Scientist: The target is a Mor transcription activator family protein from Sphingobacteriaceae, possibly just one domain of it: MPVSKIKSNIEIINELKSTGALKSLVQCGLFPAKVVYHREIYFYVDAKVEAGEKKSHAVREAAIQFNIDERNIYRILKSFSSKFLYIYE

The starting binder is a nanobody: DVQLVESGGGVVQPGGSLRLSCVASGYTLSNSSVGWYRQAPGKEREKVAHIFDDDLTYYADSAKGRFTISRDESKNTVYLQMNSLRPEDTAAYYCRAFNLNTYRTYWGQGTLVTVSS

Predicted complex (target, then binder):
Amino acid sequence: MPVSKIKSNIEIINELKSTGALKSLVQCGLFPAKVVYHREIYFYVDAKVEAGEKKSHAVREAAIQFNIDERNIYRILKSFSSKFLYIYE
Amino acid sequence: DVQLVESGGGVVQPGGSLRLSCVASGYTLSNSSVGWYRQAPGKEREKVAHIFDDDLTYYADSAKGRFTISRDESKNTVYLQMNSLRPEDTAAYYCRAFNLNTYRTYWGQGTLVTVSS
Repeated sequence: MPVSKIKSNIEIINELKSTGALKSLVQCGLFPAKVVYHREIYFYVDAKVEAGEKKSHAVREAAIQFNIDERNIYRILKSFSSKFLYIYE
Repeated sequence: DVQLVESGGGVVQPGGSLRLSCVASGYTLSNSSVGWYRQAPGKEREKVAHIFDDDLTYYADSAKGRFTISRDESKNTVYLQMNSLRPEDTAAYYCRAFNLNTYRTYWGQGTLVTVSS
């Protein structure tokens, strides 16, 4: 039976970053560069929420600091928090 | 006290070149991503180019092939080399740094670029 594990998209992106694969995938055109700076937005918001800030306030601050509207920030957070079943052989 | 200072702006004819510099003080850019943004009169600020902590680069479509972002860690500086300048590149140019250890952002004061015939 294949082994399976549930991972969030942020966990996967962090693994790709730690090995240098994220940079390679962007350079060869398989990943858009925006994934890398969306990861920064995710960490900015997550760090503020972990420090006790309300999520809506952290998102409003991120919109100002990253020059991106709040709707797009919520999409980024939802996308990076999504989980998928991964099968290992 | 952390500061980012842009320089290198000026007036240039179409087709000309400028090199912008963003120098950090009170803060080392080695664990930072740095972006160049611009804002033309009456327009929203837009990202032009970005260099990440691992030196991966990103360019807006309007900048590809003409602009080059680079980092010189020994001078704690990020550059934007702008070639083949066009009147529509006229704007105030700002650098922004994001510290990957503290998750704080910093903005420079801006430098003016005018491309006129």

Where do they meet?

Colleague: On a mostly helical surface. The binder's CDR2 loop covers target Lys17, Lys23 and a patch around Val36 and Tyr37, while CDR3 lies against target Phe43, Tyr44, Gln65 and Phe66. Both loops touch target Glu40. Numbering is sequential along each chain, with no antibody scheme. Nothing here is measured: the structures are predictions, and each effect reflects how the modelled interface is rated.

Scientist: Take the binder substitution F52K. Phe52, in CDR2, rests against target Val36, Tyr37 and Glu40. What does lysine do?

Colleague: It is predicted to be very harmful, and the binder has no reliable placement. Lysine could in principle pair with Glu40, but it probably makes a poor cover for the hydrophobic surface next to it.

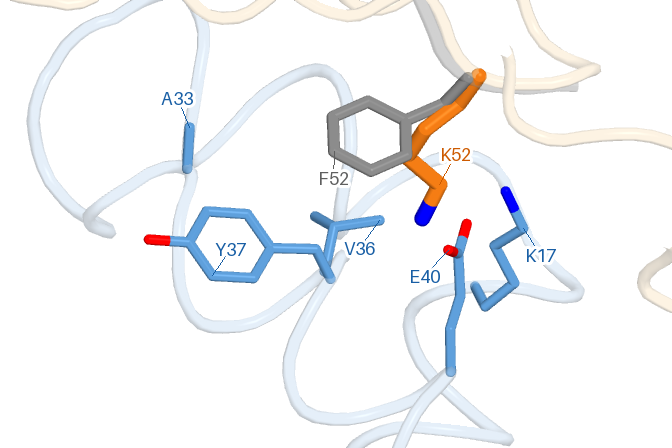
F52K laid onto the earlier pose near target Val36, Tyr37 and Glu40, with the old side chain gray, the new one orange and target residues blue. Dashes in these pictures mark polar contacts in a single prediction; the description keeps to bonds found in a majority of the models.

Scientist: In CDR3, Tyr103 lies against target Phe43 and Ala47. What about Y103H?

Colleague: That is predicted to be harmful, leaving the binding geometry uncertain. Histidine keeps a ring but may be too polar for these two nonpolar partners.

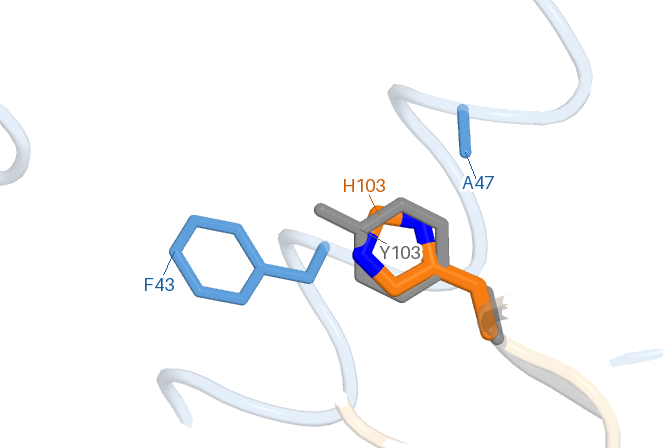
Y103H beside target Phe43 and Ala47.

Scientist: T57G changes a CDR2 threonine that has no consistent contact with the target. Does it matter?

Colleague: Yes, the variant is predicted to be very harmful, with no settled pose. Contacts don't explain this. Glycine may loosen the backbone that positions the neighbouring residues.

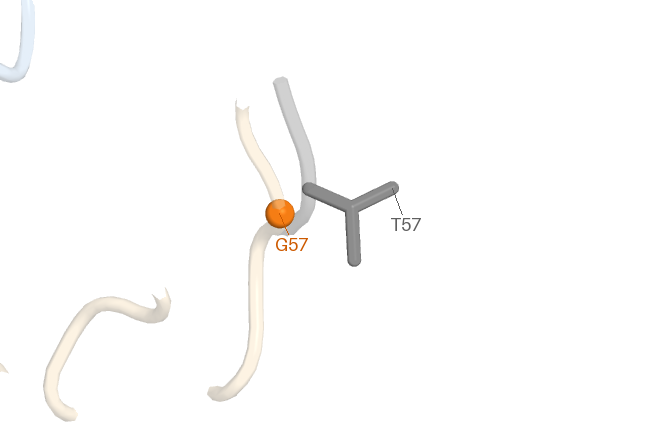
T57G, with no target residue near enough to draw.

Scientist: How about F52M+D54Q+Y103Q? Besides changing the rings on the target's Val36 and Phe43 patches, it replaces Asp54 in CDR2, which has a salt bridge to target Lys17 and a backbone hydrogen bond with target Lys23.

Colleague: Together they are predicted to be very harmful, and no dependable complex emerges. Two aromatic rings and a charge disappear at once, so the blame can't be divided.

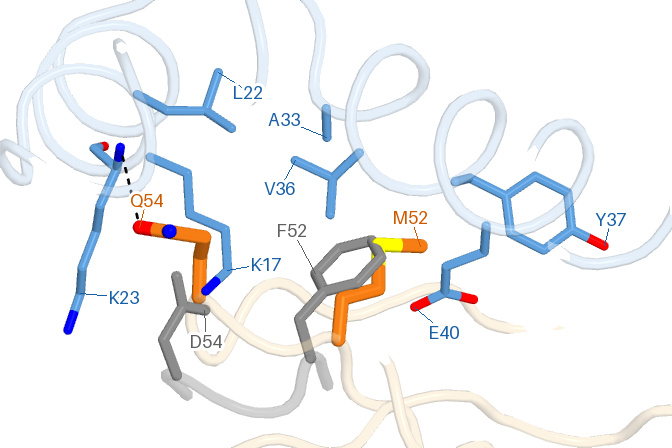
F52M and D54Q among target Lys17, Lys23, Val36, Tyr37 and Glu40.

Scientist: And S33V+D54Q+Y58F? Ser33 in CDR1 hydrogen-bonds to target Glu40, Asp54 pairs with target Lys17, and Tyr58 in CDR2 touches target Ala33.

Colleague: This variant is predicted to be very harmful too, and its contacts are unclear. Valine cannot make serine's side-chain hydrogen bond, and glutamine cannot form a salt bridge. Either loss could matter, but no substitution is isolated.

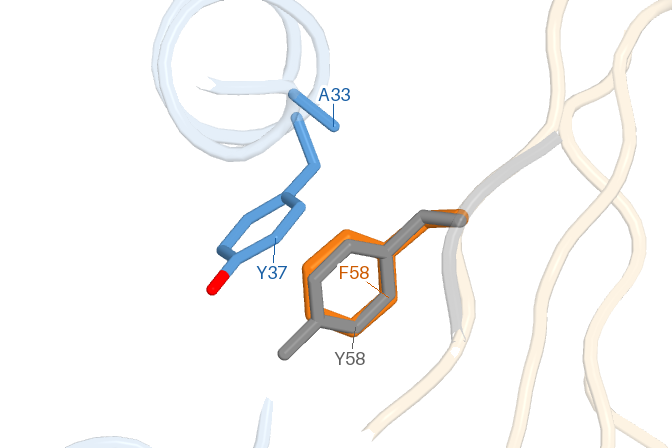
Y58F laid onto the earlier pose, near target Ala33 and Tyr37.

Scientist: What if Asp54 changes alone, as D54Y, beside target Lys17 and Lys23?

Colleague: Tyrosine is predicted to be very harmful, with no trustworthy pose. A small acid suits a spot between two lysines, so lost charge, added bulk or both are plausible causes.

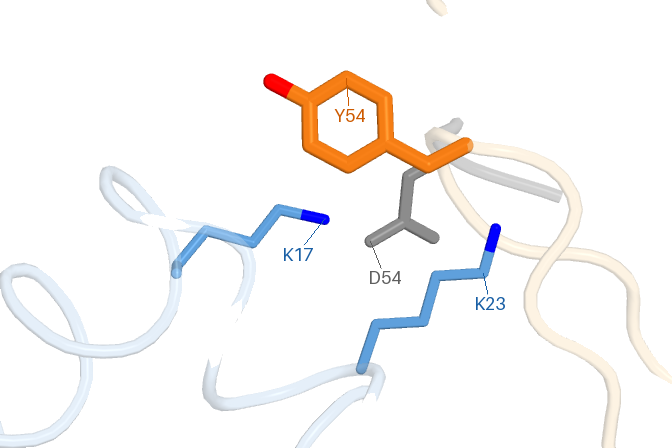
D54Y overlaid on the earlier pose, with target Lys17 and Lys23.

Scientist: Thr105 in CDR3 nestles against target Tyr44, Gln65 and Phe66, and hydrogen-bonds to that glutamine. How does T105H fare?

Colleague: It is predicted to be harmful, and the binder's position becomes doubtful. A rigid, polar ring may fit poorly against the two target aromatics.

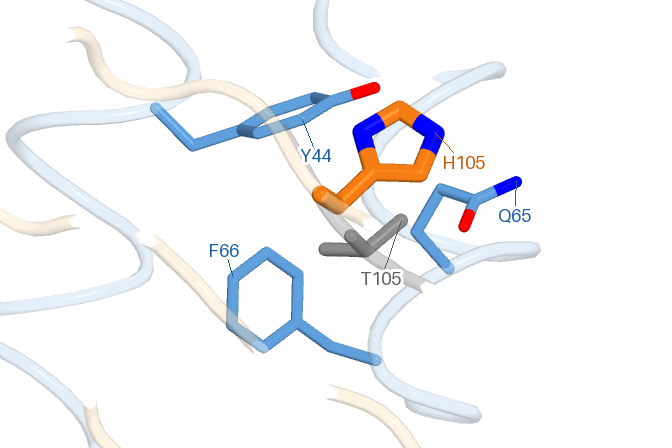
T105H with target Tyr44, Gln65 and Phe66.

Scientist: Consider D53E+R96Y+F98H. Asp53 in CDR2 forms a salt bridge with target Lys17. In CDR3, Arg96 touches target Phe66, and Phe98 touches target Glu40, Tyr44 and Phe66.

Colleague: The combination is predicted to be very harmful, with no clear arrangement of the chains. A longer acid might misplace the salt bridge, or the CDR3 changes might disturb packing around Phe66. The effects can't be separated.

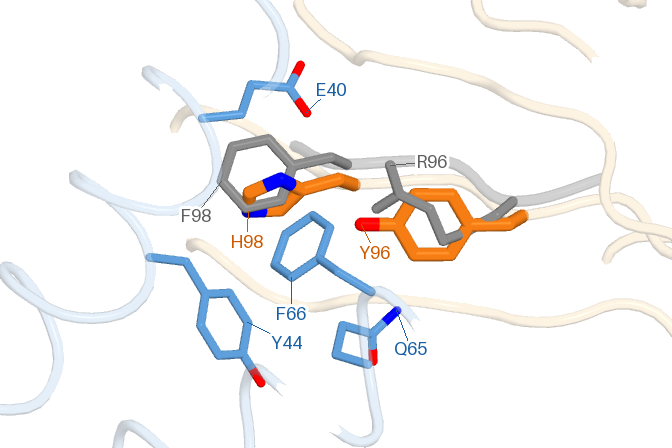
F98H and R96Y near target Glu40, Tyr44, Gln65 and Phe66.

Scientist: Back at Phe52, over target Val36, Tyr37 and Glu40, what does F52W do?

Colleague: Tryptophan is predicted to be harmless, rating about the same. It still covers Val36 and Tyr37, and it hydrogen-bonds to Glu40, which suggests room for a larger aromatic. Without a clear gain, the starting design remains the running best.

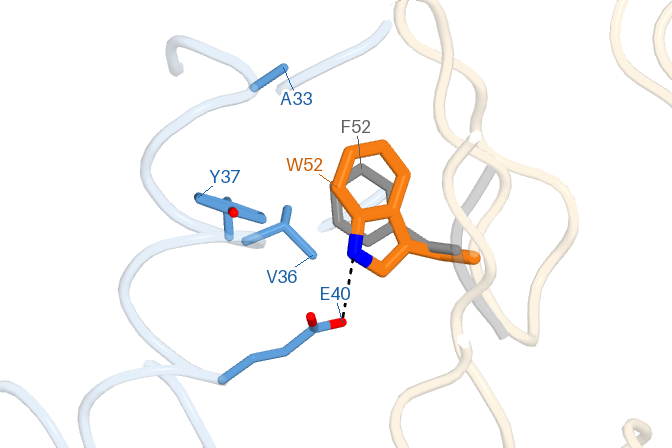
F52W against target Ala33, Val36, Tyr37 and Glu40.

Scientist: Y58T removes the ring that touches target Ala33. What happens?

Colleague: That is predicted to be helpful, and the variant becomes the running best. Thr58 still touches Ala33, while binder Leu56 gains contact with target Val36. The smaller side chain may let CDR2 settle more snugly.

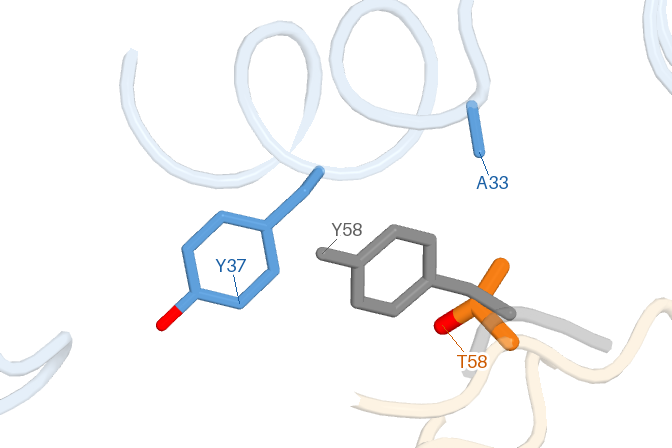
Y58T beside target Ala33 and Tyr37.

Scientist: With Thr58 kept, what about L56G+F98L+N101D? Leu56 in CDR2 lies across target Lys23, Val26, Gln27 and Val36. Phe98 meets target Glu40, Tyr44 and Phe66, while Asn101 in CDR3 has no regular partner.

Colleague: The set is predicted to be very harmful and yields no reliable pose. Glycine removes Leu56's side-chain packing, a plausible cost, though either CDR3 change could contribute.

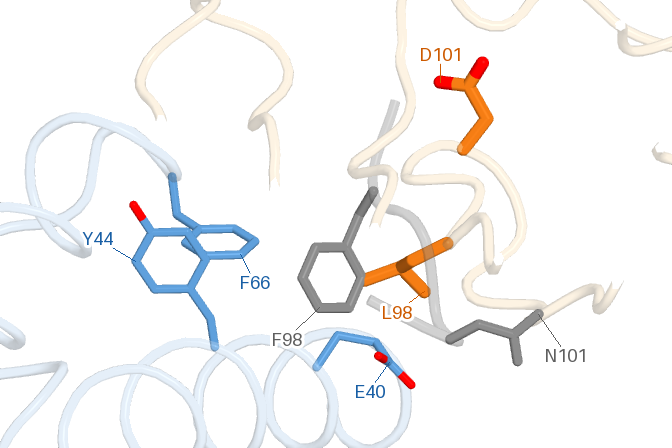
F98L and N101D with target Glu40, Tyr44 and Phe66.

Scientist: Asp55 in CDR2 only grazes target Lys23. How does D55Y do?

Colleague: It is predicted to be very harmful, leaving the complex ill-defined. So faint a contact doesn't account for that. Perhaps this part of the loop cannot accommodate a bulky ring.

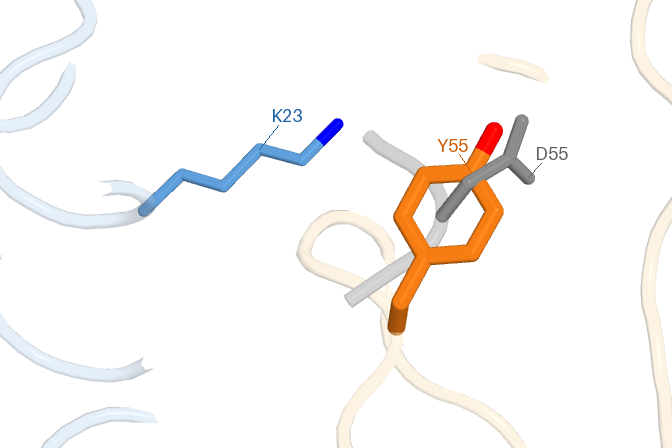
D55Y near target Lys23.

Scientist: And F98V alone, replacing the ring against target Glu40, Tyr44 and Phe66?

Colleague: Valine is predicted to be very harmful, and its contacts can't be assigned. It is short and branches next to the backbone, so it may fail to reach the target or may distort CDR3.

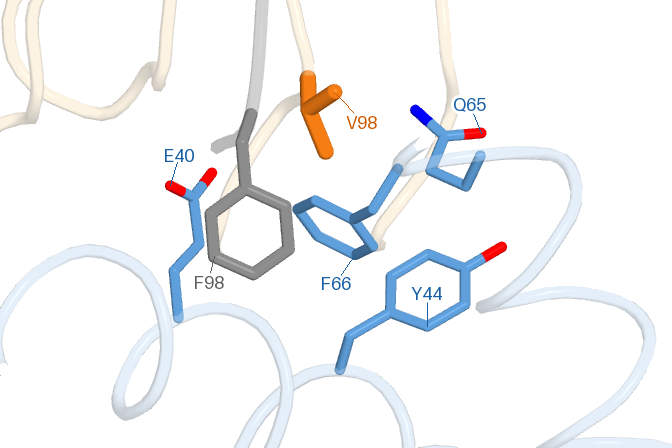
F98V with target Glu40, Tyr44, Gln65 and Phe66.

Scientist: Y103V puts valine where tyrosine meets target Phe43 and Ala47. What follows?

Colleague: Here valine is predicted to be harmless, with no real gain, so Tyr103 stays. Val103 keeps both partners and adds target Tyr44. Elsewhere, binder Arg45 gains packing against target Asn67, but binder Asp53 comes near the like charge of target Glu40. Given the histidine result, nonpolar contact seems to matter more here than a ring.

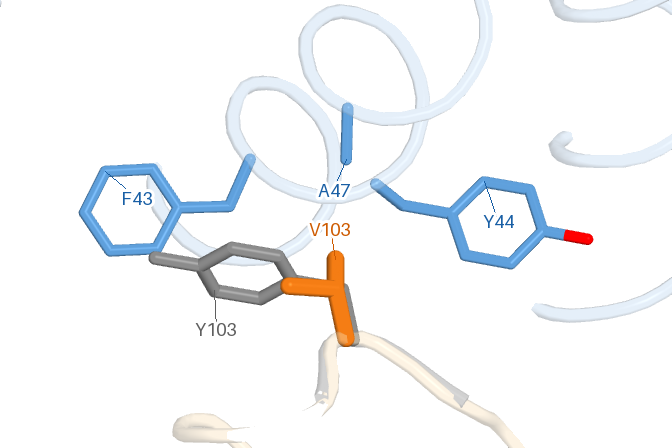
Y103V beside target Phe43, Tyr44 and Ala47.

Scientist: What of F52L+F98H+L100F? Phe52 covers target Val36 and Tyr37, Phe98 reaches target Tyr44 and Phe66, and both touch target Glu40, which Leu100 in CDR3 just brushes.

Colleague: This is predicted to be very harmful, with no convincing placement. Changing both rings around Glu40 may disrupt the middle of the interface, but this variant can't single out a cause.

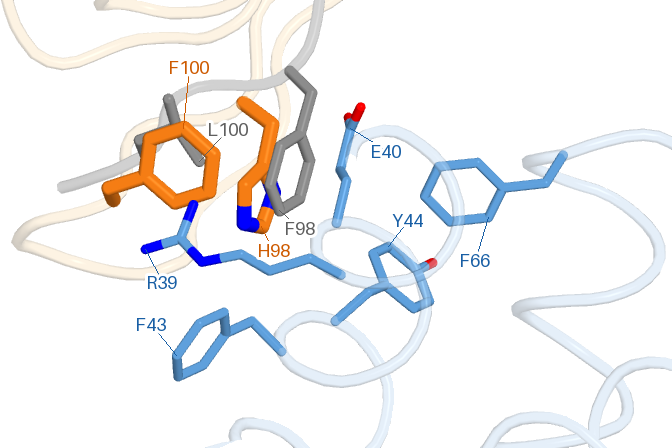
F98H and L100F near target Arg39, Glu40, Phe43, Tyr44 and Phe66.

Scientist: Then what does F52L do by itself, on target Val36, Tyr37 and Glu40?

Colleague: Even alone it is predicted to be very harmful, and the pose is uncertain. Since tryptophan is tolerated while leucine and lysine are not, this patch seems to need a broad aromatic face.

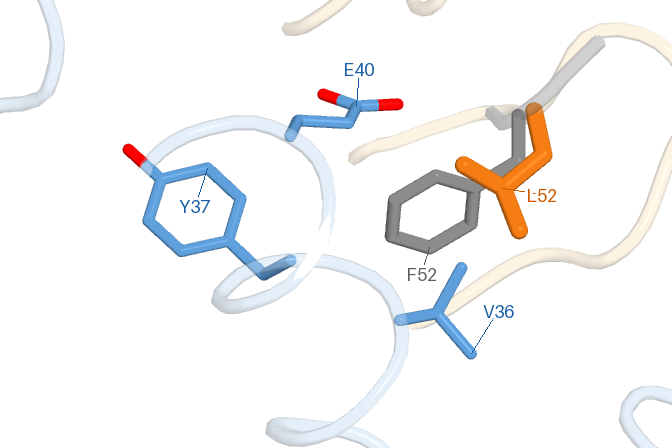
F52L superimposed on the earlier pose, with target Val36, Tyr37 and Glu40.

Scientist: D54S puts a small polar residue in place of the acid that meets target Lys17 and Lys23. How does that compare?

Colleague: Serine is predicted to be very harmful, again without a settled complex. It adds no bulk, so the lost negative charge is the simplest explanation shared with D54Y.

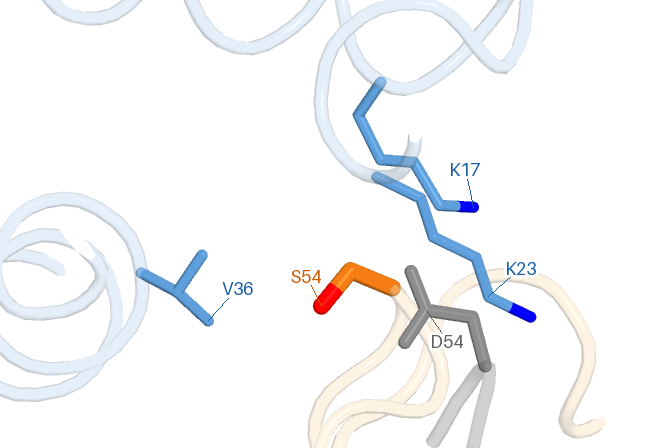
D54S near target Lys17, Lys23 and Val36.

Scientist: How about D55G+F98L+T105L? Asp55 skims target Lys23, Phe98 touches target Glu40, Tyr44 and Phe66, and Thr105 meets target Tyr44 and Phe66 while hydrogen-bonding to target Gln65.

Colleague: The trio is predicted to be helpful, and all three enter the running best. Gly55 still skims Lys23, Leu98 touches only Glu40, and Leu105 keeps threonine's partners without the hydrogen bond. Binder Tyr103 trades target Ala47 for Tyr44. In the framework, binder Tyr37 loses its packing against target Asn67, and binder Trp107 its packing against target Gln65.

Leu105 may suit the aromatic patch, Leu98 may reach where valine cannot, and Gly55 may ease a turn. None can be credited alone, and F98L also appears in a very harmful combination.

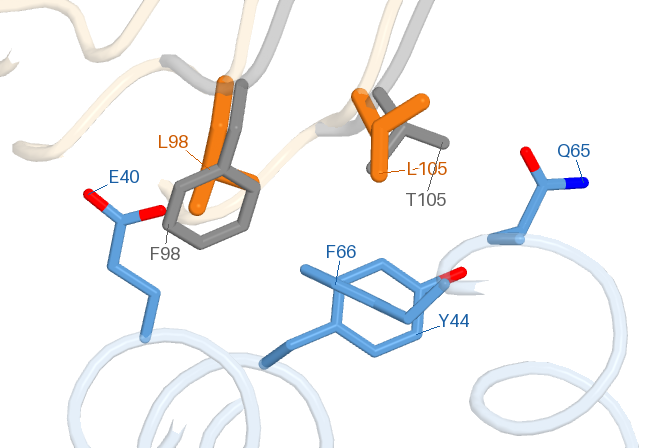
T105L and F98L against target Glu40, Tyr44, Gln65 and Phe66.

Scientist: In this running best, Thr58 makes only faint contact with target Ala33. What does T58D do?

Colleague: Aspartate is predicted to be helpful and is carried forward. It sits against target Ala33 and Tyr37 and hydrogen-bonds to that tyrosine, as the binder's framework Lys47 now does too. A tyrosine hydroxyl can both donate and accept, so this small polar network may explain the gain.

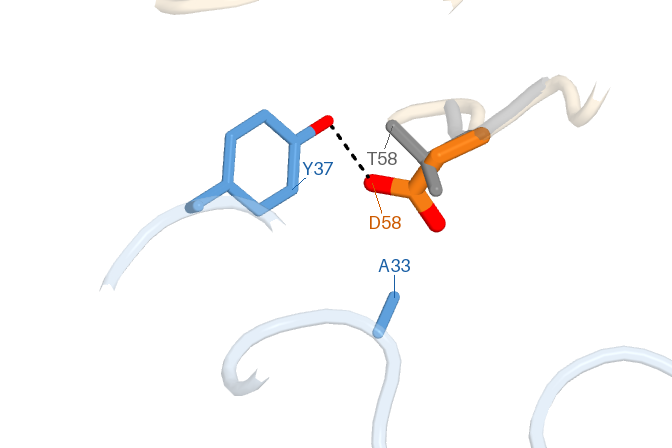
T58D beside target Ala33 and Tyr37.

Scientist: Which design comes out best overall?

Colleague: The one with D55G+Y58D+F98L+T105L relative to the start. It rates far above the starting design, and its interface is predicted with confidence. Its sequence is: DVQLVESGGGVVQPGGSLRLSCVASGYTLSNSSVGWYRQAPGKEREKVAHIFDDGLTDYADSAKGRFTISRDESKNTVYLQMNSLRPEDTAAYYCRALNLNTYRLYWGQGTLVTVSS

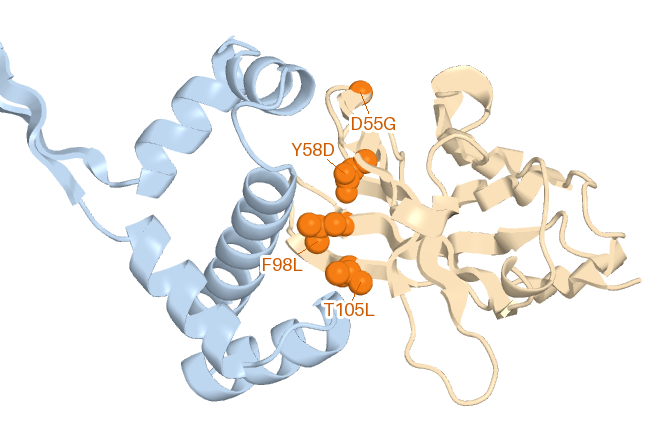
The whole final complex, with the target pale blue, the binder pale orange and side chains that differ from the start as orange spheres.

Scientist: So what does this target want from a binder?

Colleague: In CDR2, the predictions favor an aromatic at position 52, phenylalanine or tryptophan, over target Val36 and Tyr37. They favor aspartate at 54 by target Lys17 and Lys23, and a small polar residue at 58, preferably aspartate bonding to target Tyr37. Binder Ser33, Asp53 and Leu56 also hold contacts in the best design, though none is varied alone.

In CDR3, they favor nonpolar surface: tyrosine or valine at 103 against target Phe43, and leucines at 98 and 105 against target Glu40 and the Tyr44 and Phe66 patch, respectively. Those leucines are supported only as a set with Gly55.

They argue against lysine or leucine at binder position 52, a neutral residue at 54, valine at 98, and histidine at 103 or 105. They also disfavor tyrosine at 55 and glycine at 57, where the original residues hardly meet the target but may help shape the loop that does.